A proline at the start of a helix, just after a short acidic loop, was the most distinctive residue of the target site. The target was a co-chaperone DjlA N-terminal domain-containing protein from Pseudomonadota, and the binder was a 116-residue nanobody. All structures and binding outcomes described here were predicted by computation rather than measured.

Target sequence: MFGMFKSQAPSLELNPRSCLAISLIYCMGADGEMDHEEIGHLHSVLGRSATRQQLEAVVGYARATQPSQFLAEVAPRLRHEQKLCIVLNMIDSAMSDGEAEPGEQRLVMQFAEAFGLTEAELTPHFRTLVAKNGRAVLDH

Starting nanobody: EVQLVESGGGLVQPGRSLTLSCAASGFLVIGVRMGWYRQAPGKQRELVAAISIAGTDYADSVKGRFTISRDNAKNSIYLQMNSLRPEDTALYYCAALRRSDEPAYWGQGTQVTVSS

Here is the predicted structure of the unmutated complex.
């Protein structure tokens, strides 16, 4: 029975771009509806030639796979620079309106641990992204 | 696993000072709105101080006496409590707040007792 419902995303390759897309879907909440801006962003991440079928495949994967399982699969395959790129994009997404939800920061920490990224390595980037997204300073 | 661990509570005389600490694990405090709450016996839990990217907020009863701060390198927040009064006696909690200002995570609390 449960084998009858296993993911049928057999054409999905967990290449670095798909890994980033899946990671961002976890940040958005894999079970939720995505608006046009979110879909557009995922399309941009996958590449301009990405098909609707590829987008549906990464969404399907994220809905069917827990973050811990995903991380165990992909962490050995990714280079350090790719891991950092993914986590920084997750942080940027989480803080896009200037503040992060605690659950999003928990997910970021889970990824950082699985990717071997230290708090010391990430902290300067947090400060940069806080400054980038702190658009309230533009209101004087 | 998320944990918030408070420390620094104790028995102090009126007019004295205490510093409370809250160490977070399982999430990064940077970018998250964090708060100190307190609950006196028979009272509702109340927000005492909050810190976020936008700055700090304080309950009127503690303004000028209490200071919240954050040390991102230690993944911690603090509450400096000066000029303590008997009415500050309470169980003090660290919390991580959702954007709605609703608490998502709580610590177990540390007791502060201000008494002669």

Residues were numbered sequentially along each chain, not by an antibody convention. At the outset, the binder's Val32, Ala96, Ala104 and Tyr105 gathered around that proline, Pro102. CDR1 also reached the target's Gln105, Met109 and Phe126, while CDR2 and CDR3 met the acidic loop. Each round made replacements in the best binder so far, called the parent sequence.

Round 1 examined Ile53Val in CDR2, where isoleucine had rested against the target's Gly98, Glu99 and Val130. Predicted binding was enhanced, and the replacement was kept. Valine retained only the Glu99 contact, while binder Leu28 gained one with target Gln105. The shorter side chain may have let the neighbouring loop settle more closely.

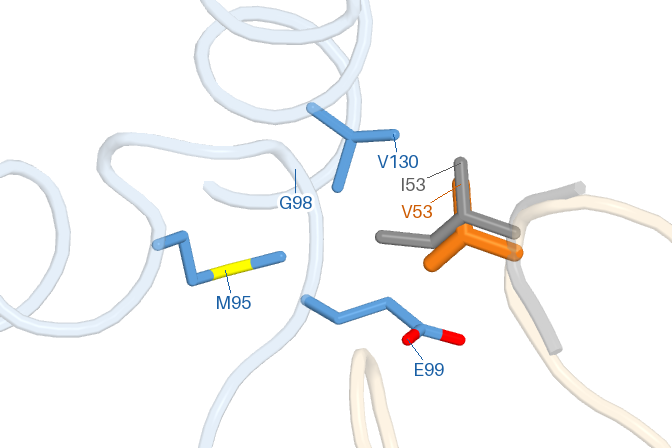
Ile53Val is shown with the old side chain in gray, the new one in orange, and target Met95, Gly98, Glu99 and Val130 in blue. In every panel, a dashed line is a polar contact in that particular model; the discussion ignores those that don't recur across predictions.

Round 2 introduced Gly26Trp in CDR1, at a glycine that had only grazed target Arg106 and Met109. Adding it was expected to make binding weaker, so the parent sequence stood. Tryptophan reached target Glu113, and binder Phe27 shifted from Arg106 to Pro102 and Gln105. Binder Leu28 lost its Gln105 contact, and binder Arg99 its salt bridge to Glu104, suggesting that the added bulk disturbed the wider interface.

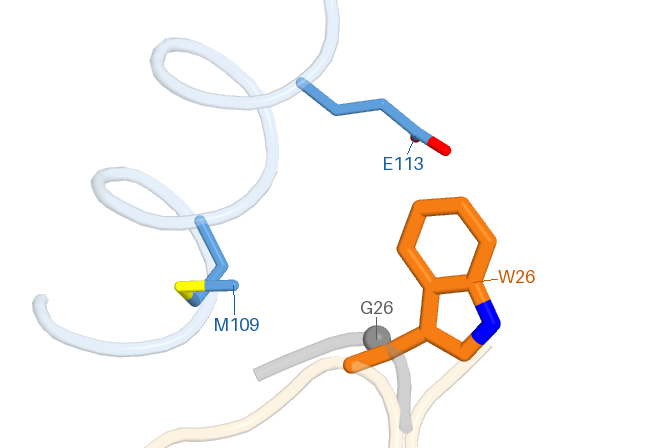
Gly26Trp is shown with target Met109 and Glu113.

Round 3 made Phe27Trp in CDR1, where the phenyl ring had leaned on target Arg106. Given this replacement, the variant was expected to surpass the parent sequence in binding, and it was carried forward. Tryptophan lay against Pro102 and Gln105. The binder backbone formed hydrogen bonds to target Glu119 at positions 26 and 27 and to Gln105 at position 28. This anchoring of CDR1 plausibly outweighed the loss of binder Arg99's bonds to Ala94 and Glu104.

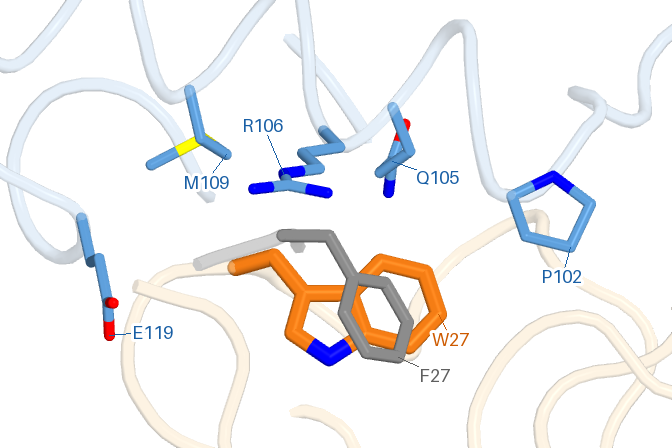
Phe27Trp is shown with target Pro102, Gln105, Arg106, Met109 and Glu119.

Round 4 combined Gly26Arg and Val32Pro in CDR1 with Leu97Phe in CDR3. The glycine backbone had bonded to target Glu119, the valine had touched Pro102 and Gln105, and the leucine had brushed Pro102. When these were applied, predicted binding went down sharply, and the variant was discarded. It could not be placed reliably on the target. Proline, which restricts the backbone and lacks an amide hydrogen, may have distorted CDR1, but its effect was not isolated.

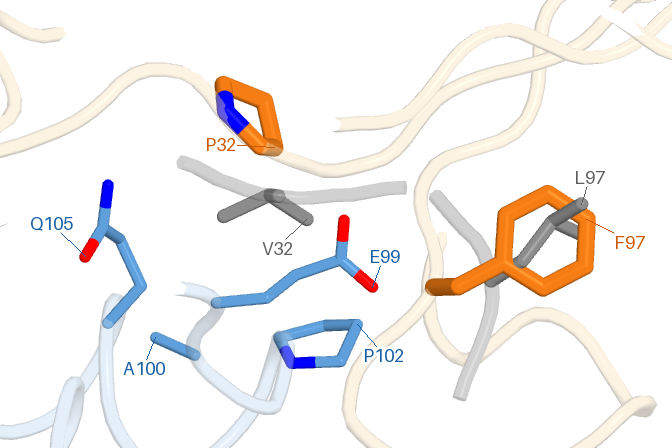
Val32Pro and Leu97Phe are overlaid on the earlier design's pose, with target Glu99, Ala100, Pro102 and Gln105.

Round 5 joined Ala54Ser in CDR2 to Arg98Lys and Asp101Gly in CDR3. The arginine had lightly touched target Glu101 and Pro102, and the other two had no lasting contact. Per the model, the set probably impaired recognition of the target, and it was not kept. The new residues made much the same contacts as the old. Elsewhere, binder Arg33 gained a salt bridge to target Glu99, and binder Trp27 lost its backbone bond to Glu119. These shifts did not clearly explain the decline.

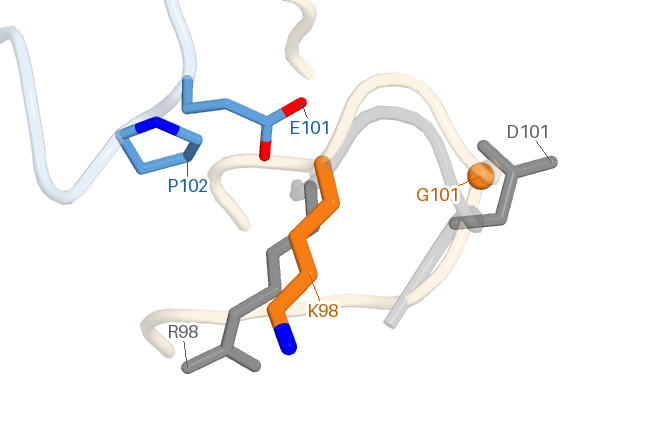
Arg98Lys and Asp101Gly are shown with target Glu101 and Pro102.

Round 6 combined Trp27Phe and Ile30Leu in CDR1 with Asp101Gly in CDR3. The tryptophan had engaged target Pro102, Gln105 and Glu119, the isoleucine side chain had met Phe126 and Arg127, and the aspartate had no steady partner. Versus the parent sequence, the variant was predicted to bind better, and all three replacements were adopted. Phe27 lay on Gln105 and Arg106, while Leu30 contacted Met95 and Phe126 and preserved a backbone bond to Gln105. Binder Leu28 reached Ile91 and binder Val32 reached Ala100, although the backbone bonds gained in round 3 disappeared. A closer fit to the target's hydrophobic patch may have compensated, but no single replacement could be credited.

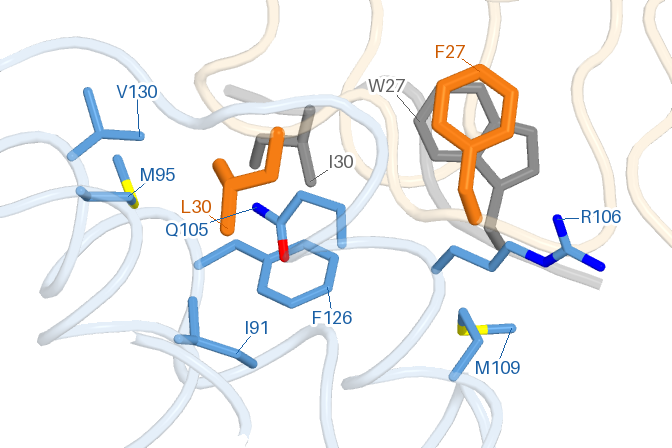
Ile30Leu and Trp27Phe are shown with target residues including Ile91, Met95, Gln105, Arg106 and Phe126.

Round 7 examined Ser52Arg in CDR2 with Ala96Gly and Arg98His in CDR3. The serine had skimmed target Glu99, the alanine had sat against Pro102, and the arginine had lain at the edge of Glu101 and Pro102. Modelled binding was diminished, and the parent sequence was retained. Arg52 contacted Glu99 and His98 hydrogen-bonded to Glu101, but Gly96 no longer reached Pro102. Binder Leu28 lost Ile91, and Leu30 exchanged Met95 for it. The new polar contacts apparently did not make up for the altered nonpolar packing.

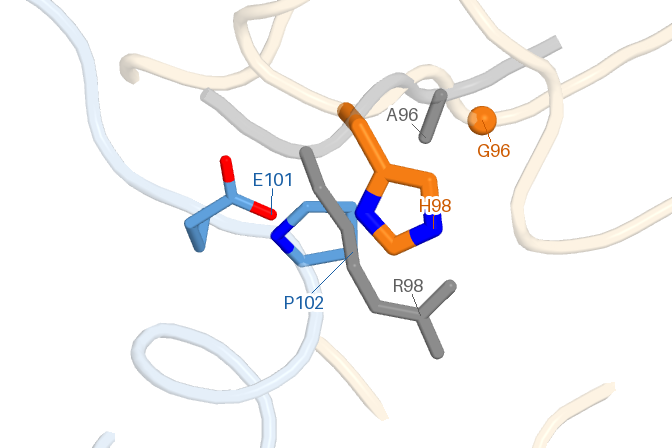
Arg98His and Ala96Gly are shown with target Glu101 and Pro102.

Round 8 paired Gly26Ala in CDR1 with Arg99Thr in CDR3. The glycine had made only marginal contact with target Arg106 and Met109. The arginine had formed salt bridges with target Asp97, Glu101 and Glu104 and a hydrogen bond to the Glu99 backbone. Adding the pair was expected to make binding much weaker, and it was dropped. Ala26 remained peripheral, while Thr99 hydrogen-bonded to Glu101 but could form no salt bridges. The CDR1 leucines also lost Ile91 and Met95. Removing a positive charge from the acidic cluster was the likeliest cause, though it was not tested alone.

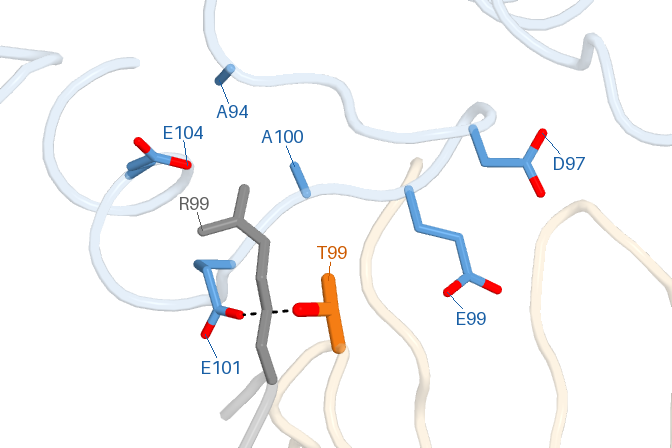
Arg99Thr is shown with target Ala94, Asp97, Glu99, Ala100, Glu101 and Glu104.

Round 9 brought together Val32Leu in CDR1 and Arg98His and Tyr105Trp in CDR3. The valine had contacted target Ala100, Pro102 and Gln105, the arginine had grazed Glu101 and Pro102, and the tyrosine had rested on Pro102. Given these replacements, the variant was expected to fall far short of the parent sequence in binding, and it was set aside. Leu32 kept the same partners, His98 bonded to Glu101, and Trp105 added Arg106. However, binder Phe27 lost Gln105 and Arg106, and Leu28 lost Ile91. Larger residues around the proline may have pushed CDR1 out of position.

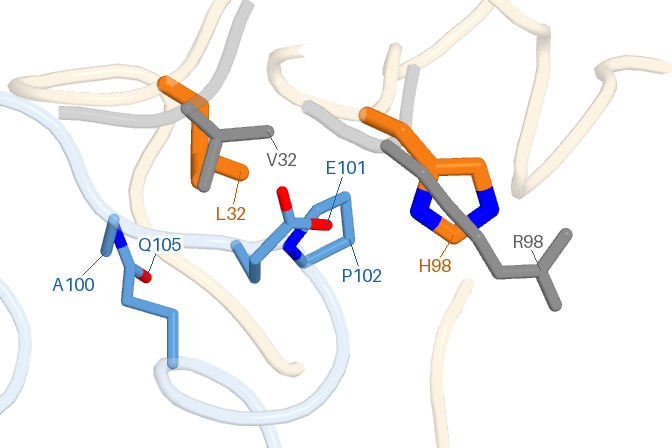
Val32Leu and Arg98His are shown with target Ala100, Glu101, Pro102 and Gln105.

Round 10 changed each CDR, with Leu28Phe, Ser52Asn and Tyr105Thr. The leucine had nestled among target Ile91, Gln105, Met109 and Phe126, the serine had just reached Glu99, and the tyrosine had flanked Pro102. With these applied, computed binding fell steeply, and the parent sequence stayed. No dependable binding arrangement emerged. Phenylalanine may have fitted the leucine's space poorly, or threonine may have left the proline uncovered; the effects could not be separated.

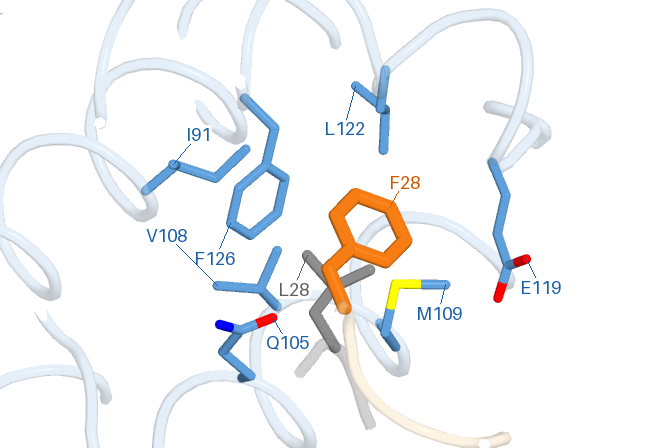
Leu28Phe is shown with target residues including Ile91, Gln105, Val108, Met109 and Phe126.

Round 11 placed Gly31Trp and Val32Trp in CDR1. The glycine had shared a backbone-to-backbone hydrogen bond with target Ala100, and the valine had touched Ala100, Pro102 and Gln105. Per the model, the pair probably impaired recognition severely, and it was rejected. The complex was too uncertain for contacts to be assigned. Adjacent indole rings were presumably too large for a place where the two backbones met.

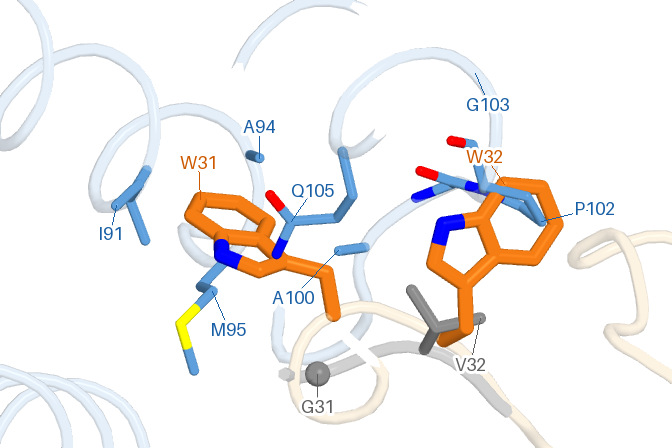
Gly31Trp and Val32Trp are overlaid on the earlier design's pose, with target residues including Met95, Ala100, Pro102 and Gln105.

Round 12 made Arg98Asn and Tyr105Glu in CDR3, where the arginine had brushed target Glu101 and Pro102 and the tyrosine had lain against Pro102. Versus the parent sequence, the variant was predicted to bind far worse, and it was not retained. Its position on the target was unresolved. The pair removed an aromatic ring and made CDR3 more negative beside an acidic loop, and either change could have contributed.

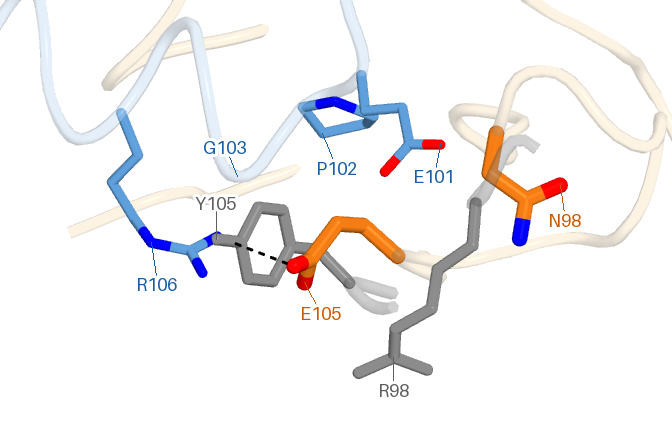
Tyr105Glu and Arg98Asn are shown with target Glu101, Pro102, Gly103 and Arg106.

Round 13 examined Ser52Gly and Ala54Ser in CDR2. The serine had made glancing contact with target Glu99, and the alanine had no consistent partner. Predicted binding was enhanced, and both replacements entered the parent sequence. Neither new residue gained a contact, but the backbone of binder Val53, between them, hydrogen-bonded to target Glu99, and binder Arg99 met Ala100. The benefit may therefore have come from a small adjustment in loop shape.

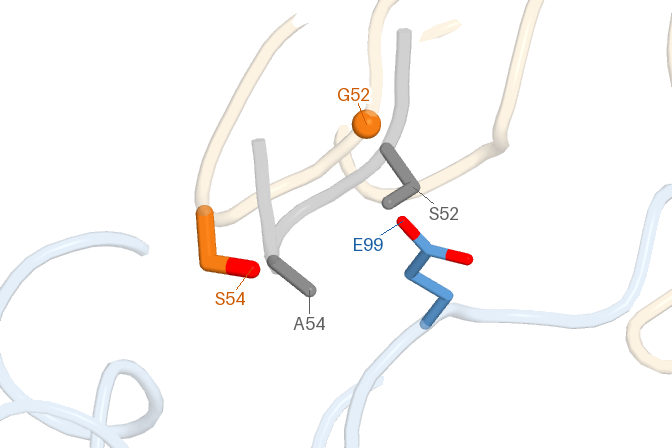
Ser52Gly and Ala54Ser are shown with target Glu99.

Round 14 introduced Gly31Ile alone, at the CDR1 glycine bonded to the backbone of target Ala100. Adding it was expected to make binding far weaker, so glycine was kept. No reliable complex was obtained. As in round 11, the result suggested that the close approach of the backbones left no room for a bulky side chain.

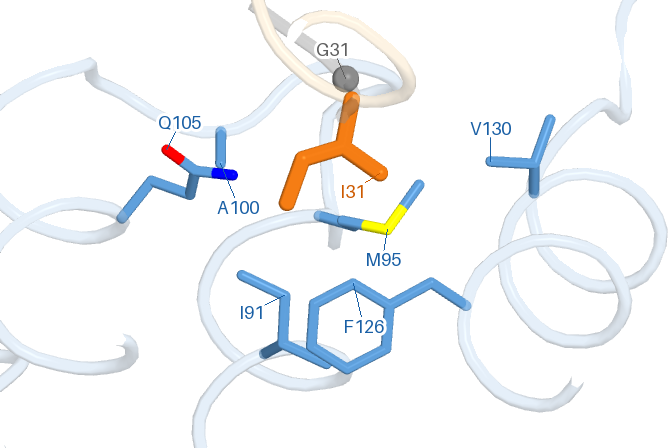
Gly31Ile is shown with target Ile91, Met95, Ala100, Gln105, Phe126 and Val130.

Round 15 made Phe27Ser in CDR1, where the ring had lain along target Gln105 and Arg106. Given this replacement, the variant was expected to fall well below the parent sequence in binding, and it was discarded. It had no well-defined placement on the target. Since both phenylalanine and tryptophan had been accommodated here, the position probably needed a broad packing surface that serine could not supply.

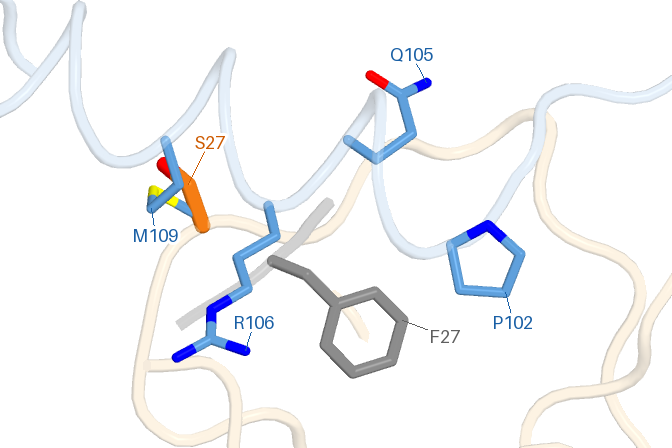
Phe27Ser is overlaid on the earlier design's pose, with target Pro102, Gln105, Arg106 and Met109.

Round 16 introduced Leu30Gly in CDR1. The leucine had pressed against target Met95 and Phe126 while its backbone bonded to Gln105. When the replacement was applied, predicted binding dropped greatly, and leucine was retained. The model found no trustworthy arrangement of the two proteins. Glycine probably both removed hydrophobic contact and loosened the loop.

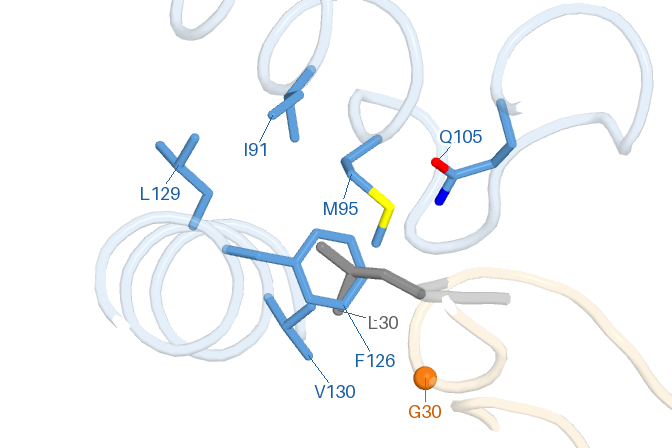
Leu30Gly is shown with target Ile91, Met95, Gln105, Phe126, Leu129 and Val130.

The best design overall came from round 13 and carried Ile30Leu, Ser52Gly, Ile53Val, Ala54Ser and Asp101Gly, with position 27 restored to phenylalanine. It was predicted to bind far better than the starting nanobody, and its interface was modelled with confidence.

Final sequence: EVQLVESGGGLVQPGRSLTLSCAASGFLVLGVRMGWYRQAPGKQRELVAAIGVSGTDYADSVKGRFTISRDNAKNSIYLQMNSLRPEDTALYYCAALRRSGEPAYWGQGTQVTVSS

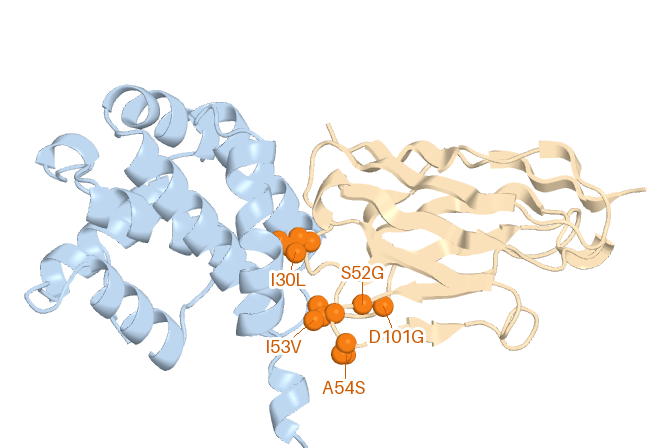
The whole final complex is shown with the target in pale blue, the binder in pale orange, and the side chains that differ from the start as orange spheres.

Taken together, the predictions favored a hydrophobic CDR1 with an aromatic residue at position 27 against target Gln105 and Arg106. They favored leucines at 28 and 30 on the patch formed by target Ile91, Met95, Val108, Met109 and Phe126, and glycine at 31 against the Ala100 backbone. Target Pro102 was best enclosed by the binder's compact Val32, Ala96 and Ala104 together with the ring of Tyr105. The acidic loop was best matched by arginine at binder position 99, paired with target Glu101 and Glu104, while binder Arg33 and a CDR2 with small residues at 52 to 54 engaged target Glu99.

The predictions disfavored large side chains at binder positions 26 and 31 and very small ones at 27 and 30. On the less direct evidence of combined replacements, they also disfavored enlarging residues 28 or 32, replacing Tyr105, and giving up the arginines at 98 and 99. New contacts at the margin generally brought no predicted benefit when they came at the expense of CDR1's fit to the hydrophobic patch.